# A nanobody against a STAS/SEC14 domain-containing protein

Our starting design is a nanobody that sits with all three of its binding loops against the strands, helices and loops of a STAS/SEC14 domain-containing protein from Adhaeribacter. No affinity measurements stand behind what follows; structures and outcomes alike are predictions.

Here is the target: MITSLSTTVSLIKRTYIEIDYNAEAEWLYINWKGNITDEMGMVGCEDILLALHKYPVKKIINDNQHVHGRWAEGINNWLIHSWFPRFLGAGCFFMAWVQSPCPESQTSLEQALKYEIPNITILVFDDIETASAWLKEV

And here is the starting nanobody: EVQLVESGGGLVQPGGSLRLSCVGSGRFLRRYIMGWYRQAPGQEPEFLARILGPNVLKYADSVKGRFTISRDLAKSTVYLQMDYLKPEDTAVYYCNADLGRRDGHAWGQGTQVTVSS

Backbone model:
């Protein structure tokens, strides 16, 4: 077996979010799973900031392929006014958002991103391969 | 379904300017990497400019300093400002959306630009 997995470090592992550091690519990989409540969303987003503090990188992959249902819109104001400013302050500027195939989850994404978020570039993708290609190009 | 419609082409004298527009169907240009290409008769398509994000722009060397790509998310529109036009800029100009490896590229119908002395 190839040992290329040695370039990936597991940082946080919860039932609803896993965060890995990819040393070769110099980005975080974030894998959300299941139906995400407001509390899970806030805790997971704080975990991302902790990971960025430990492994400062400019780029992340925000993988929602395993997310189901609508995730609650109750945290969007907190994301815009509290979390994203701190995300930028941690030195991260690029987010590849790999959207869920679930239409309800896509609706939640649309609502979350209808406002501009200054100084952070977020693009939406349907798969990891295209998201990764974009992150390597920027 | 992504549809792209270019406009703004026409006849212009050397040294003149044109602004091309590309209006896309689709709610988020954030889903697409957008660019401009051109093709003169008997030539292969030539890459001109590509927008990868608000502050991430790429240009072909042949047009750098003369052409500027930009976008207006509210209008679902990508622009190509072309200044100091030369006869060799005469071509059909195409807008492109890169939808990724799985879905490929979407192209507009093209708009003719003719630079004639």
């Amino acid at each position: 077996m190839i040992t290329s997995l040695s370039t990936t470090v597991s940082l946080i592992k919860r039932t609803y979010i896993e965060i890995d550091y990819n040393a070769e690519a110099e980005w975080l990989y974030i894998n959300w799973k299941g139906n995400i409540t407001d509390e899970m969303g806030m805790v997971g987003c704080e975990d991302i900031l902790l990971a960025l503090h430990k492994y400062p990188v400019k780029k992340i992959i925000n993988d929602n392929q395993h997310v189901h249902g609508r995730w609650a819109e109750g945290i969007n104001n907190w994301l815009i006014h509290s979390w994203f400013p701190r995300f930028l302050g941690a030195g991260c500027f690029f987010m590849a958002w790999v959207q869920s195939p679930c239409p309800e989850s896509q609706t939640s994404l649309e609502q979350a991103l209808k406002y501009e978020i200054p100084n952070i570039t977020i693009l939406v993708f349907d798969d990891i391969e295209t998201a990764s290609a974009w992150l390597k190009e920027v | 379904e992504v549809q792209l419609v270019e406009s703004g082409g026409g006849l212009v004298q050397p040294g003149g300017s044109l602004r091309l527009s590309c209006v896309g169907s689709g709610r988020f240009l954030r889903r697409y990497i957008m660019g401009w290409y051109r093709q003169a008769p008997g030539q292969e398509p030539e890459f001109l400019a590509r927008i990868l994000g608000p502050n991430v722009l790429k240009y072909a060397d042949s047009v750098k300093g003369r052409f500027t790509i930009s976008r207006d998310l509210a209008k679902s529109t990508v622009y190509l400002q072309m200044d100091y036009l030369k006869p060799e800029d005469t071509a059909v100009y195409y807008c492109n959306a890169d939808l990724g490896r799985r879905d490929g590229h979407a192209w507009g119908q093209g708009t003719q630009v003719t630079v004639s002395s």

We number each chain sequentially, without an antibody scheme. In the binder's CDR1, Arg27 forms a salt bridge with target Glu110, and Phe28 leans on that same glutamate. Arg30 hydrogen-bonds to the target backbone, and Arg31 pairs with target Asp126. Binder Ile33 and Leu52 rest against target Trp134, while Arg50 in CDR2 pairs with target Glu137. In CDR3, Arg101 reaches target Glu129, and Asp103 lies near target Asp126.

Each mutant is built on, and compared with, the best design so far, which we call the template. Changes are always in the binder.

## Serine in place of Pro54, glutamate in place of Asp103

The predicted effect of this pair is strongly unfavorable for binding. Pro54 normally rests on target Thr121, and serine gives up its rigid ring. Glutamate keeps the negative charge that faces target Asp126. The mutant cannot be placed reliably, so we cannot say which change matters.

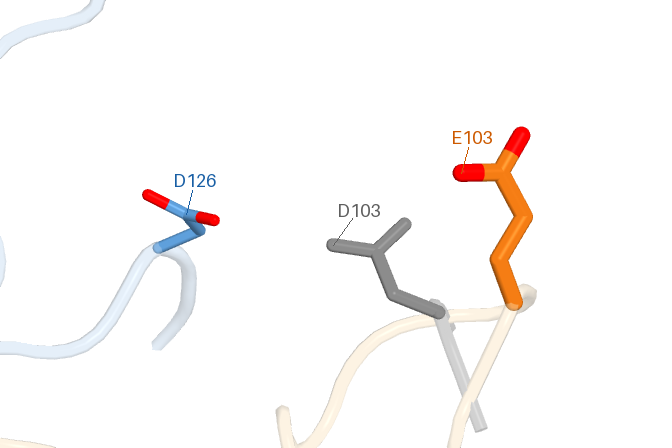
Glutamate in place of Asp103 is overlaid on the earlier pose near target Asp126, with the old side chain gray, the new orange and the target blue. In every panel, a dashed line is a polar contact in that particular model; the text follows the consensus of the predictions, so the two can differ.

## Histidine in place of Phe28, lysine in place of Arg50

The modelled interface is likely worse than the template's. Histidine offers a more polar ring where Phe28 meets target Glu110, and lysine shortens the side chain that reaches target Glu137. Either might loosen the fit, but we have no dependable pose to check.

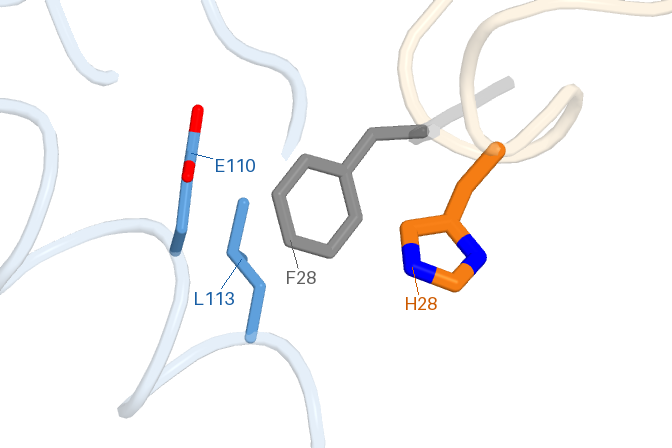
Histidine in place of Phe28 appears with target Glu110 and Leu113.

## Glycine in place of Arg50, glutamate in place of Asp103

This binder is predicted to underperform the template by a wide margin. Glycine cannot replace the salt bridge to target Glu137, and position 103 again stays acidic. Losing an attraction while keeping a repulsion is a plausible cause, though the mutant's placement is uncertain.

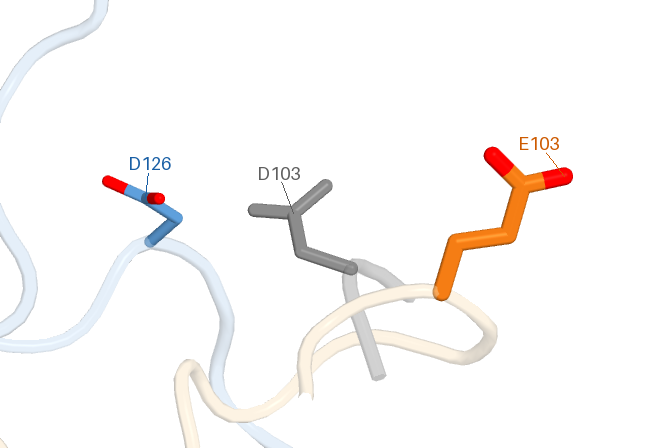
Glutamate in place of Asp103 is laid onto the earlier pose beside target Asp126.

## Arginine in place of Phe28, leucine in place of Arg30

The computed effect on binding is very unfavorable. We remove the ring beside target Glu110, and leucine's side chain cannot make Arg30's hydrogen bond to the backbone of target Tyr115. No trustworthy arrangement emerges to show what the replacements do.

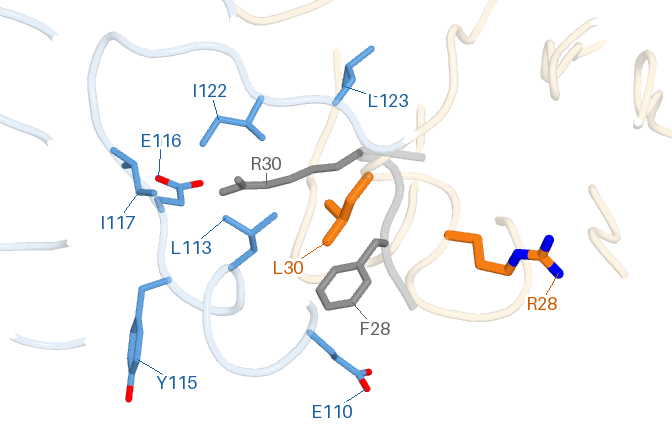
Arginine in place of Phe28 and leucine in place of Arg30 are overlaid on the earlier pose near target Glu110, Tyr115 and Glu116.

## Asparagine in place of Arg31, lysine in place of Val56

This interface is expected to be far worse than the template's. Arg31 lies against target Val124 and pairs with Asp126, while Val56 touches the target's hydrophobic Phe94 and Val138. Lysine's charge may suit that patch poorly, but the pose is unresolved and the changes cannot be separated here.

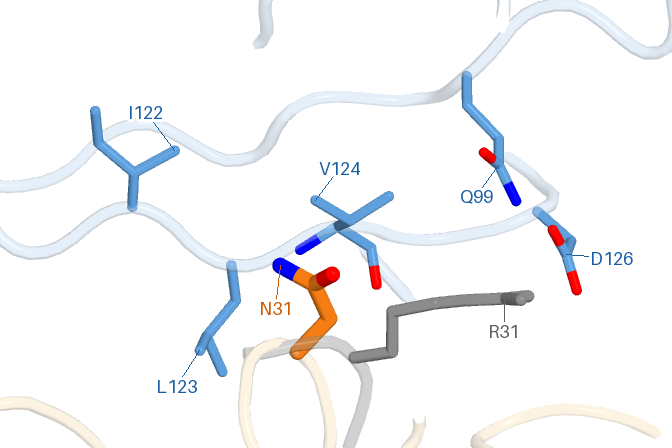
Asparagine in place of Arg31 is superimposed on the earlier pose near target Ile122, Val124 and Asp126.

## Tyrosine in place of Phe28, serine in place of Asp103

The binder with these changes is predicted to outbind the template by far, and we carry both forward. Tyr28 nestles against target Leu109, Glu110 and Val124 and hydrogen-bonds to the backbone of target Gln106. Ser103 bonds to target Asp126 through both side chain and backbone, where like charges previously faced each other. Relieved repulsion and fuller packing may both contribute.

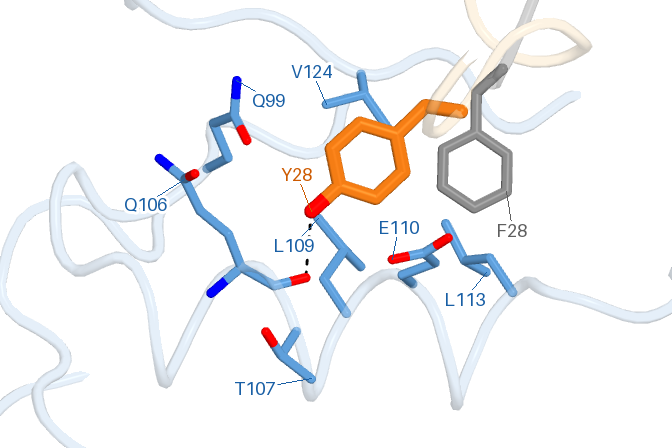
Tyrosine in place of Phe28 is shown among target Gln106, Leu109, Glu110 and Val124.

## Glycine in place of Tyr28, aspartate in place of Tyr32

The prediction is sharply unfavorable for binding. Glycine strips away the ring lying against the target helix. Tyr32 only grazes target Leu123 and Val124, but aspartate would bring a charge toward those nonpolar residues. Without a credible pose, both explanations remain guesses.

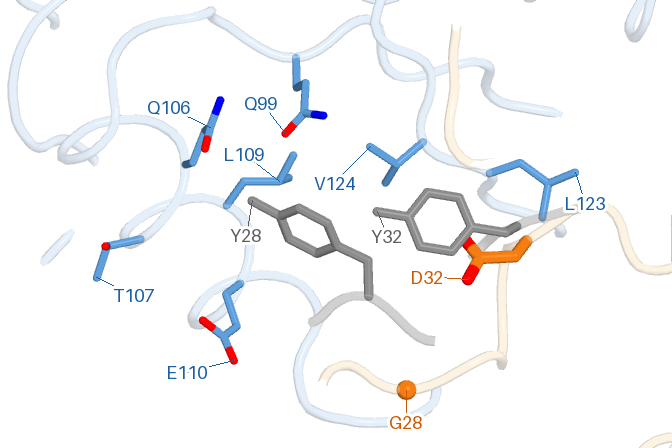
Glycine in place of Tyr28 and aspartate in place of Tyr32 are overlaid on the earlier pose with target Glu110, Leu123 and Val124.

## Serine in place of Arg30, glutamine in place of Leu57

The modelled interface is likely about equal to the template's, and we keep neither change. Position 30 loses the salt bridge it makes in this template with target Glu116, while position 57 has no lasting contact either way. Binder Arg31 gains a contact with target Leu113, so the bridge seems dispensable or compensated.

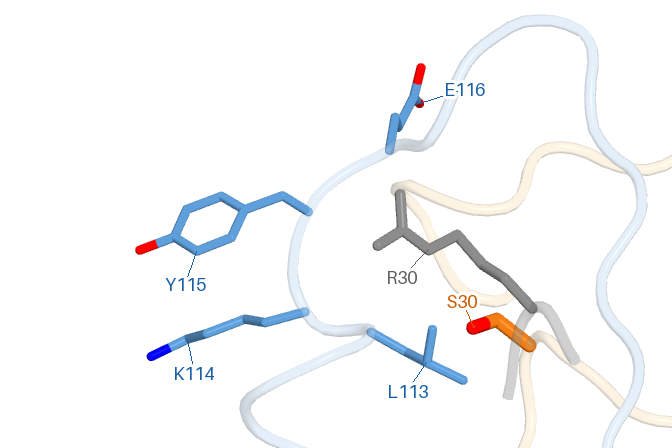
Serine in place of Arg30 appears beside target Leu113 through Glu116.

## Lysine in place of Arg27, methionine in place of Ser103

This binder is expected to fall far short of the template. Lysine keeps the charge but lacks the flat head of Arg27, which meets target Gln106 and Glu110. Methionine has no hydroxyl to offer target Asp126. Either loss could matter, and the mutant finds no convincing position.

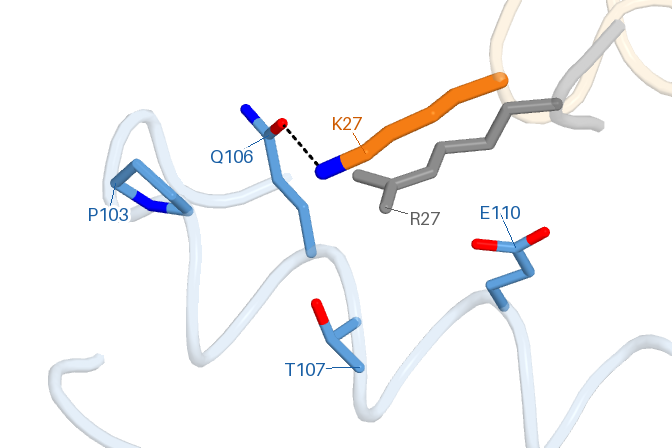
Lysine in place of Arg27 is drawn with target Gln106, Thr107 and Glu110.

## Alanine in place of Leu99

The predicted effect of this single change is strongly unfavorable for binding. Leu99 only brushes target Asp126, yet with alanine the pose becomes uncertain. The contacts don't explain this; perhaps leucine supports the shape of CDR3.

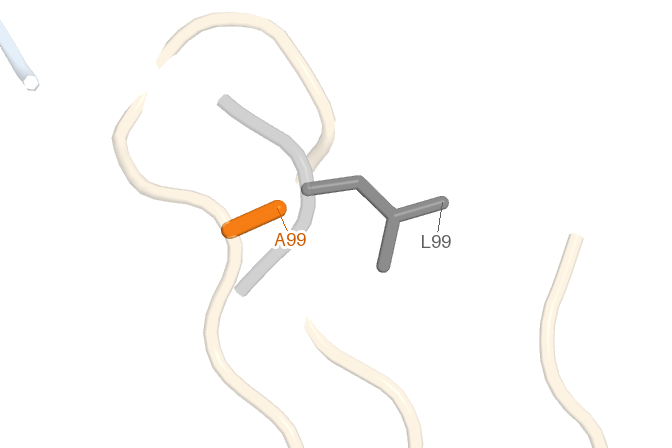
Alanine in place of Leu99 is shown with no target residue near enough to draw.

## Isoleucine in place of Tyr28, histidine in place of Ser103

The computed interface is likely much worse than the template's. Isoleucine substitutes a branched shape for the flat ring on target Leu109 and Glu110, and histidine may be too bulky beside target Asp126. We have no reliable new contacts to test either idea.

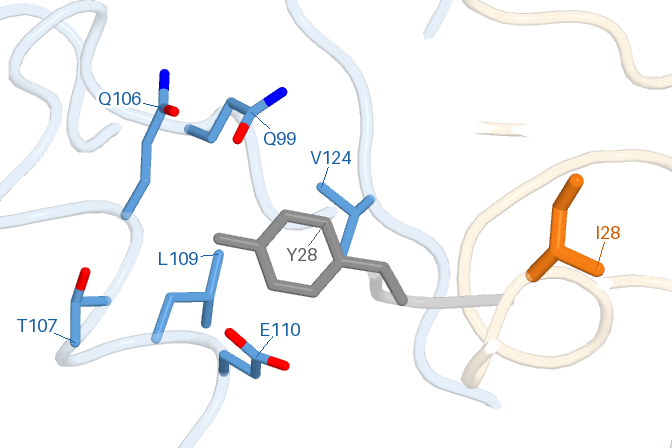
Isoleucine in place of Tyr28 is laid onto the earlier pose near target Gln106, Leu109 and Glu110.

## Glutamate in place of Arg27, leucine in place of Gly100

This binder is predicted to underperform the template badly. Glu27 loses arginine's hold on target Gln106 and Glu110, plausibly through charge repulsion. Gly100 only skims the target, whereas Leu100 settles against target Leu123 and Phe125. Meanwhile, binder Arg31 lets go of target Val124, and binder Leu52 loses its packing against target Trp134. A new contact can come with losses across the interface.

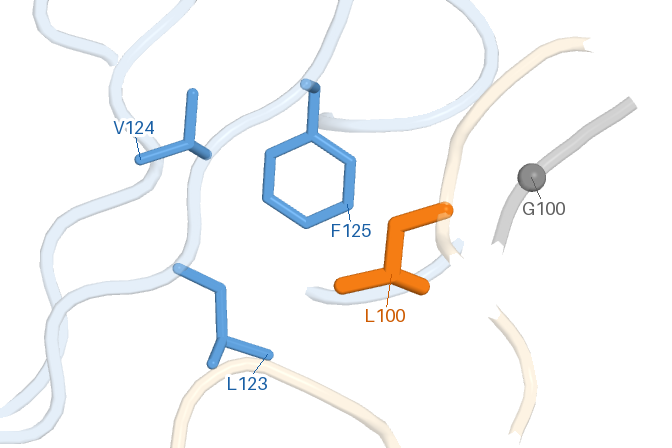
Leucine in place of Gly100 appears by target Leu123, Val124 and Phe125, with the old binder laid onto the new pose.

## Arginine in place of Tyr32, leucine in place of Ile33

The predicted effect is strongly favorable for binding, and both changes enter the template. Arg32, like the tyrosine, hardly meets the target. Leu33 keeps isoleucine's contacts with target Phe125 and Trp134 and adds Leu123. Elsewhere, binder Arg27 gains a hydrogen bond to target Gln106, Arg31 reaches target Ile122, and Leu99 bonds backbone to backbone with target Asp126. The loops appear to seat better, though neither change can claim that alone.

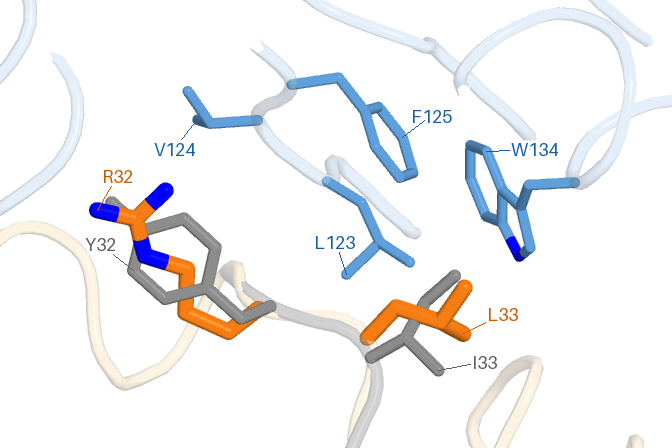
Leucine in place of Ile33 and arginine in place of Tyr32 are shown with target Leu123, Val124, Phe125 and Trp134.

## Arginine in place of Tyr28, alanine in place of Leu99

The modelled interface is likely worse than our new template's. Arg28 adds a salt bridge to target Glu110 and a hydrogen bond to target Gln99, but leaves target Val124. Ala99 loses the backbone bond to target Asp126, and the contacts just gained by binder Arg27 and Arg31 disappear. Since alanine here was harmful alone, we cannot simply blame the arginine.

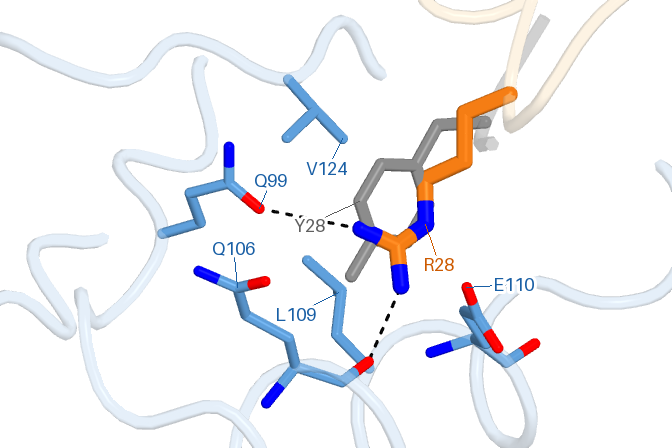
Arginine in place of Tyr28 is drawn with target Gln99, Gln106, Glu110 and Val124.

## Asparagine in place of Arg31

This binder is predicted to outbind the template, and takes over that role. Arginine's hydrogen bonds to the backbone of target Leu113 and Tyr115 go, along with its packing on target Ile122 and Val124. Asparagine instead rests on Leu113 and bonds to the backbone of Ile122, keeping the backbone pairing with Val124. A short amide may fit this strand more neatly. Its earlier poor showing may therefore reflect the accompanying Lys56, or the different template.

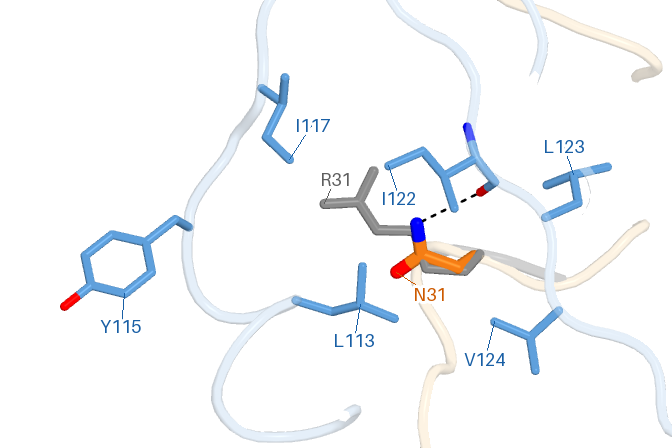
Asparagine in place of Arg31 appears among target Leu113, Tyr115, Ile122 and Val124.

## Arginine in place of Tyr28, asparagine in place of Leu52

The computed effect is heavily unfavorable for binding. Tyr28 by now touches target Gln106, Leu109, Glu110, Leu113 and Val124; arginine offers just a salt bridge with Glu110. Asn52 still touches target Trp134 but loses the hydrogen bond to it and the contact with target Glu137. Binder Arg27 also slips from target Gln106, and Pro54 from target Thr121. Charge pairing apparently cannot repay so much lost fit.

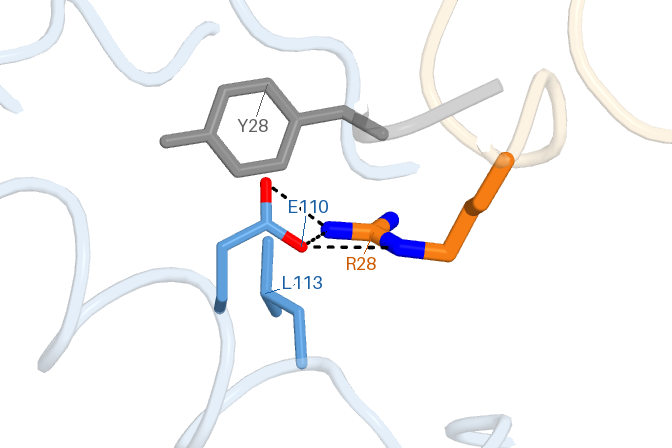
Arginine in place of Tyr28 is shown near target Glu110 and Leu113, with the old binder overlaid on the new pose.

## Phenylalanine in place of Tyr28, tyrosine in place of Arg102

The predicted interface likely matches the template's, so the template stays. Phe28 loses target Gln106 but retains the other packing partners. Tyr102 preserves the backbone hydrogen bond and packing with target Asp126 and adds contact with target Asp127. The ring at 28 may matter more than its hydroxyl, unless Tyr102 is masking a loss.

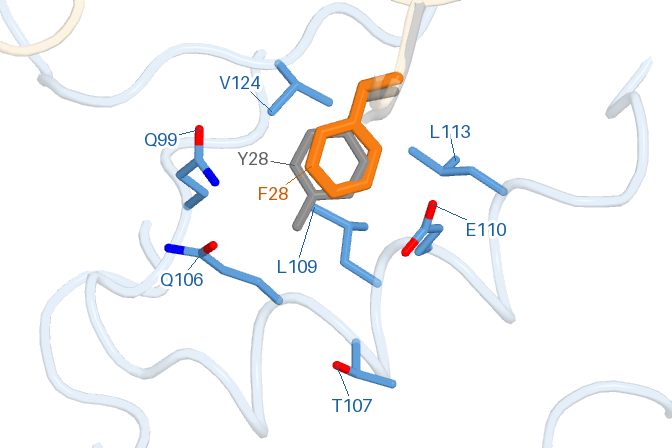
Phenylalanine in place of Tyr28 appears with target Gln106, Leu109, Glu110, Leu113 and Val124.

## The resulting design and what this target wants

The best design carries Tyr28, Asn31, Arg32, Leu33 and Ser103. It is predicted to bind far better than the start, with a confidently modelled interface.

Here is its sequence: EVQLVESGGGLVQPGGSLRLSCVGSGRYLRNRLMGWYRQAPGQEPEFLARILGPNVLKYADSVKGRFTISRDLAKSTVYLQMDYLKPEDTAVYYCNADLGRRSGHAWGQGTQVTVSS

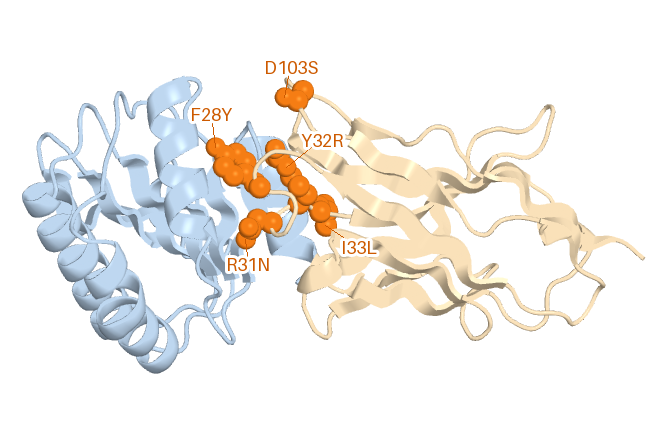
The whole final complex has the target pale blue, the binder pale orange and the side chains that differ from the start as orange spheres.

Against the target helix around Glu110, the predictions favor arginine at binder position 27 and a phenylalanine or tyrosine ring at 28. Along the target strand from Ile122 to Phe125, they favor a short hydrogen-bonding amide at 31 and hydrophobic leucine at 33, tested together with arginine at 32. In CDR2, the favored design keeps Leu52 on target Trp134 and Pro54 on target Thr121.

Around target Asp126, CDR3 supplies backbone hydrogen bonds from positions 99 and 101 to 103, and the predictions favor leucine at 99 and a small, neutral serine at 103.

They argue most directly against trimming Leu99 to alanine. From paired changes, and so less certainly, they also discourage an acid at 27, acidic or bulky residues at 103, losing the ring at 28, and polar replacements for the hydrophobic contacts of CDR2.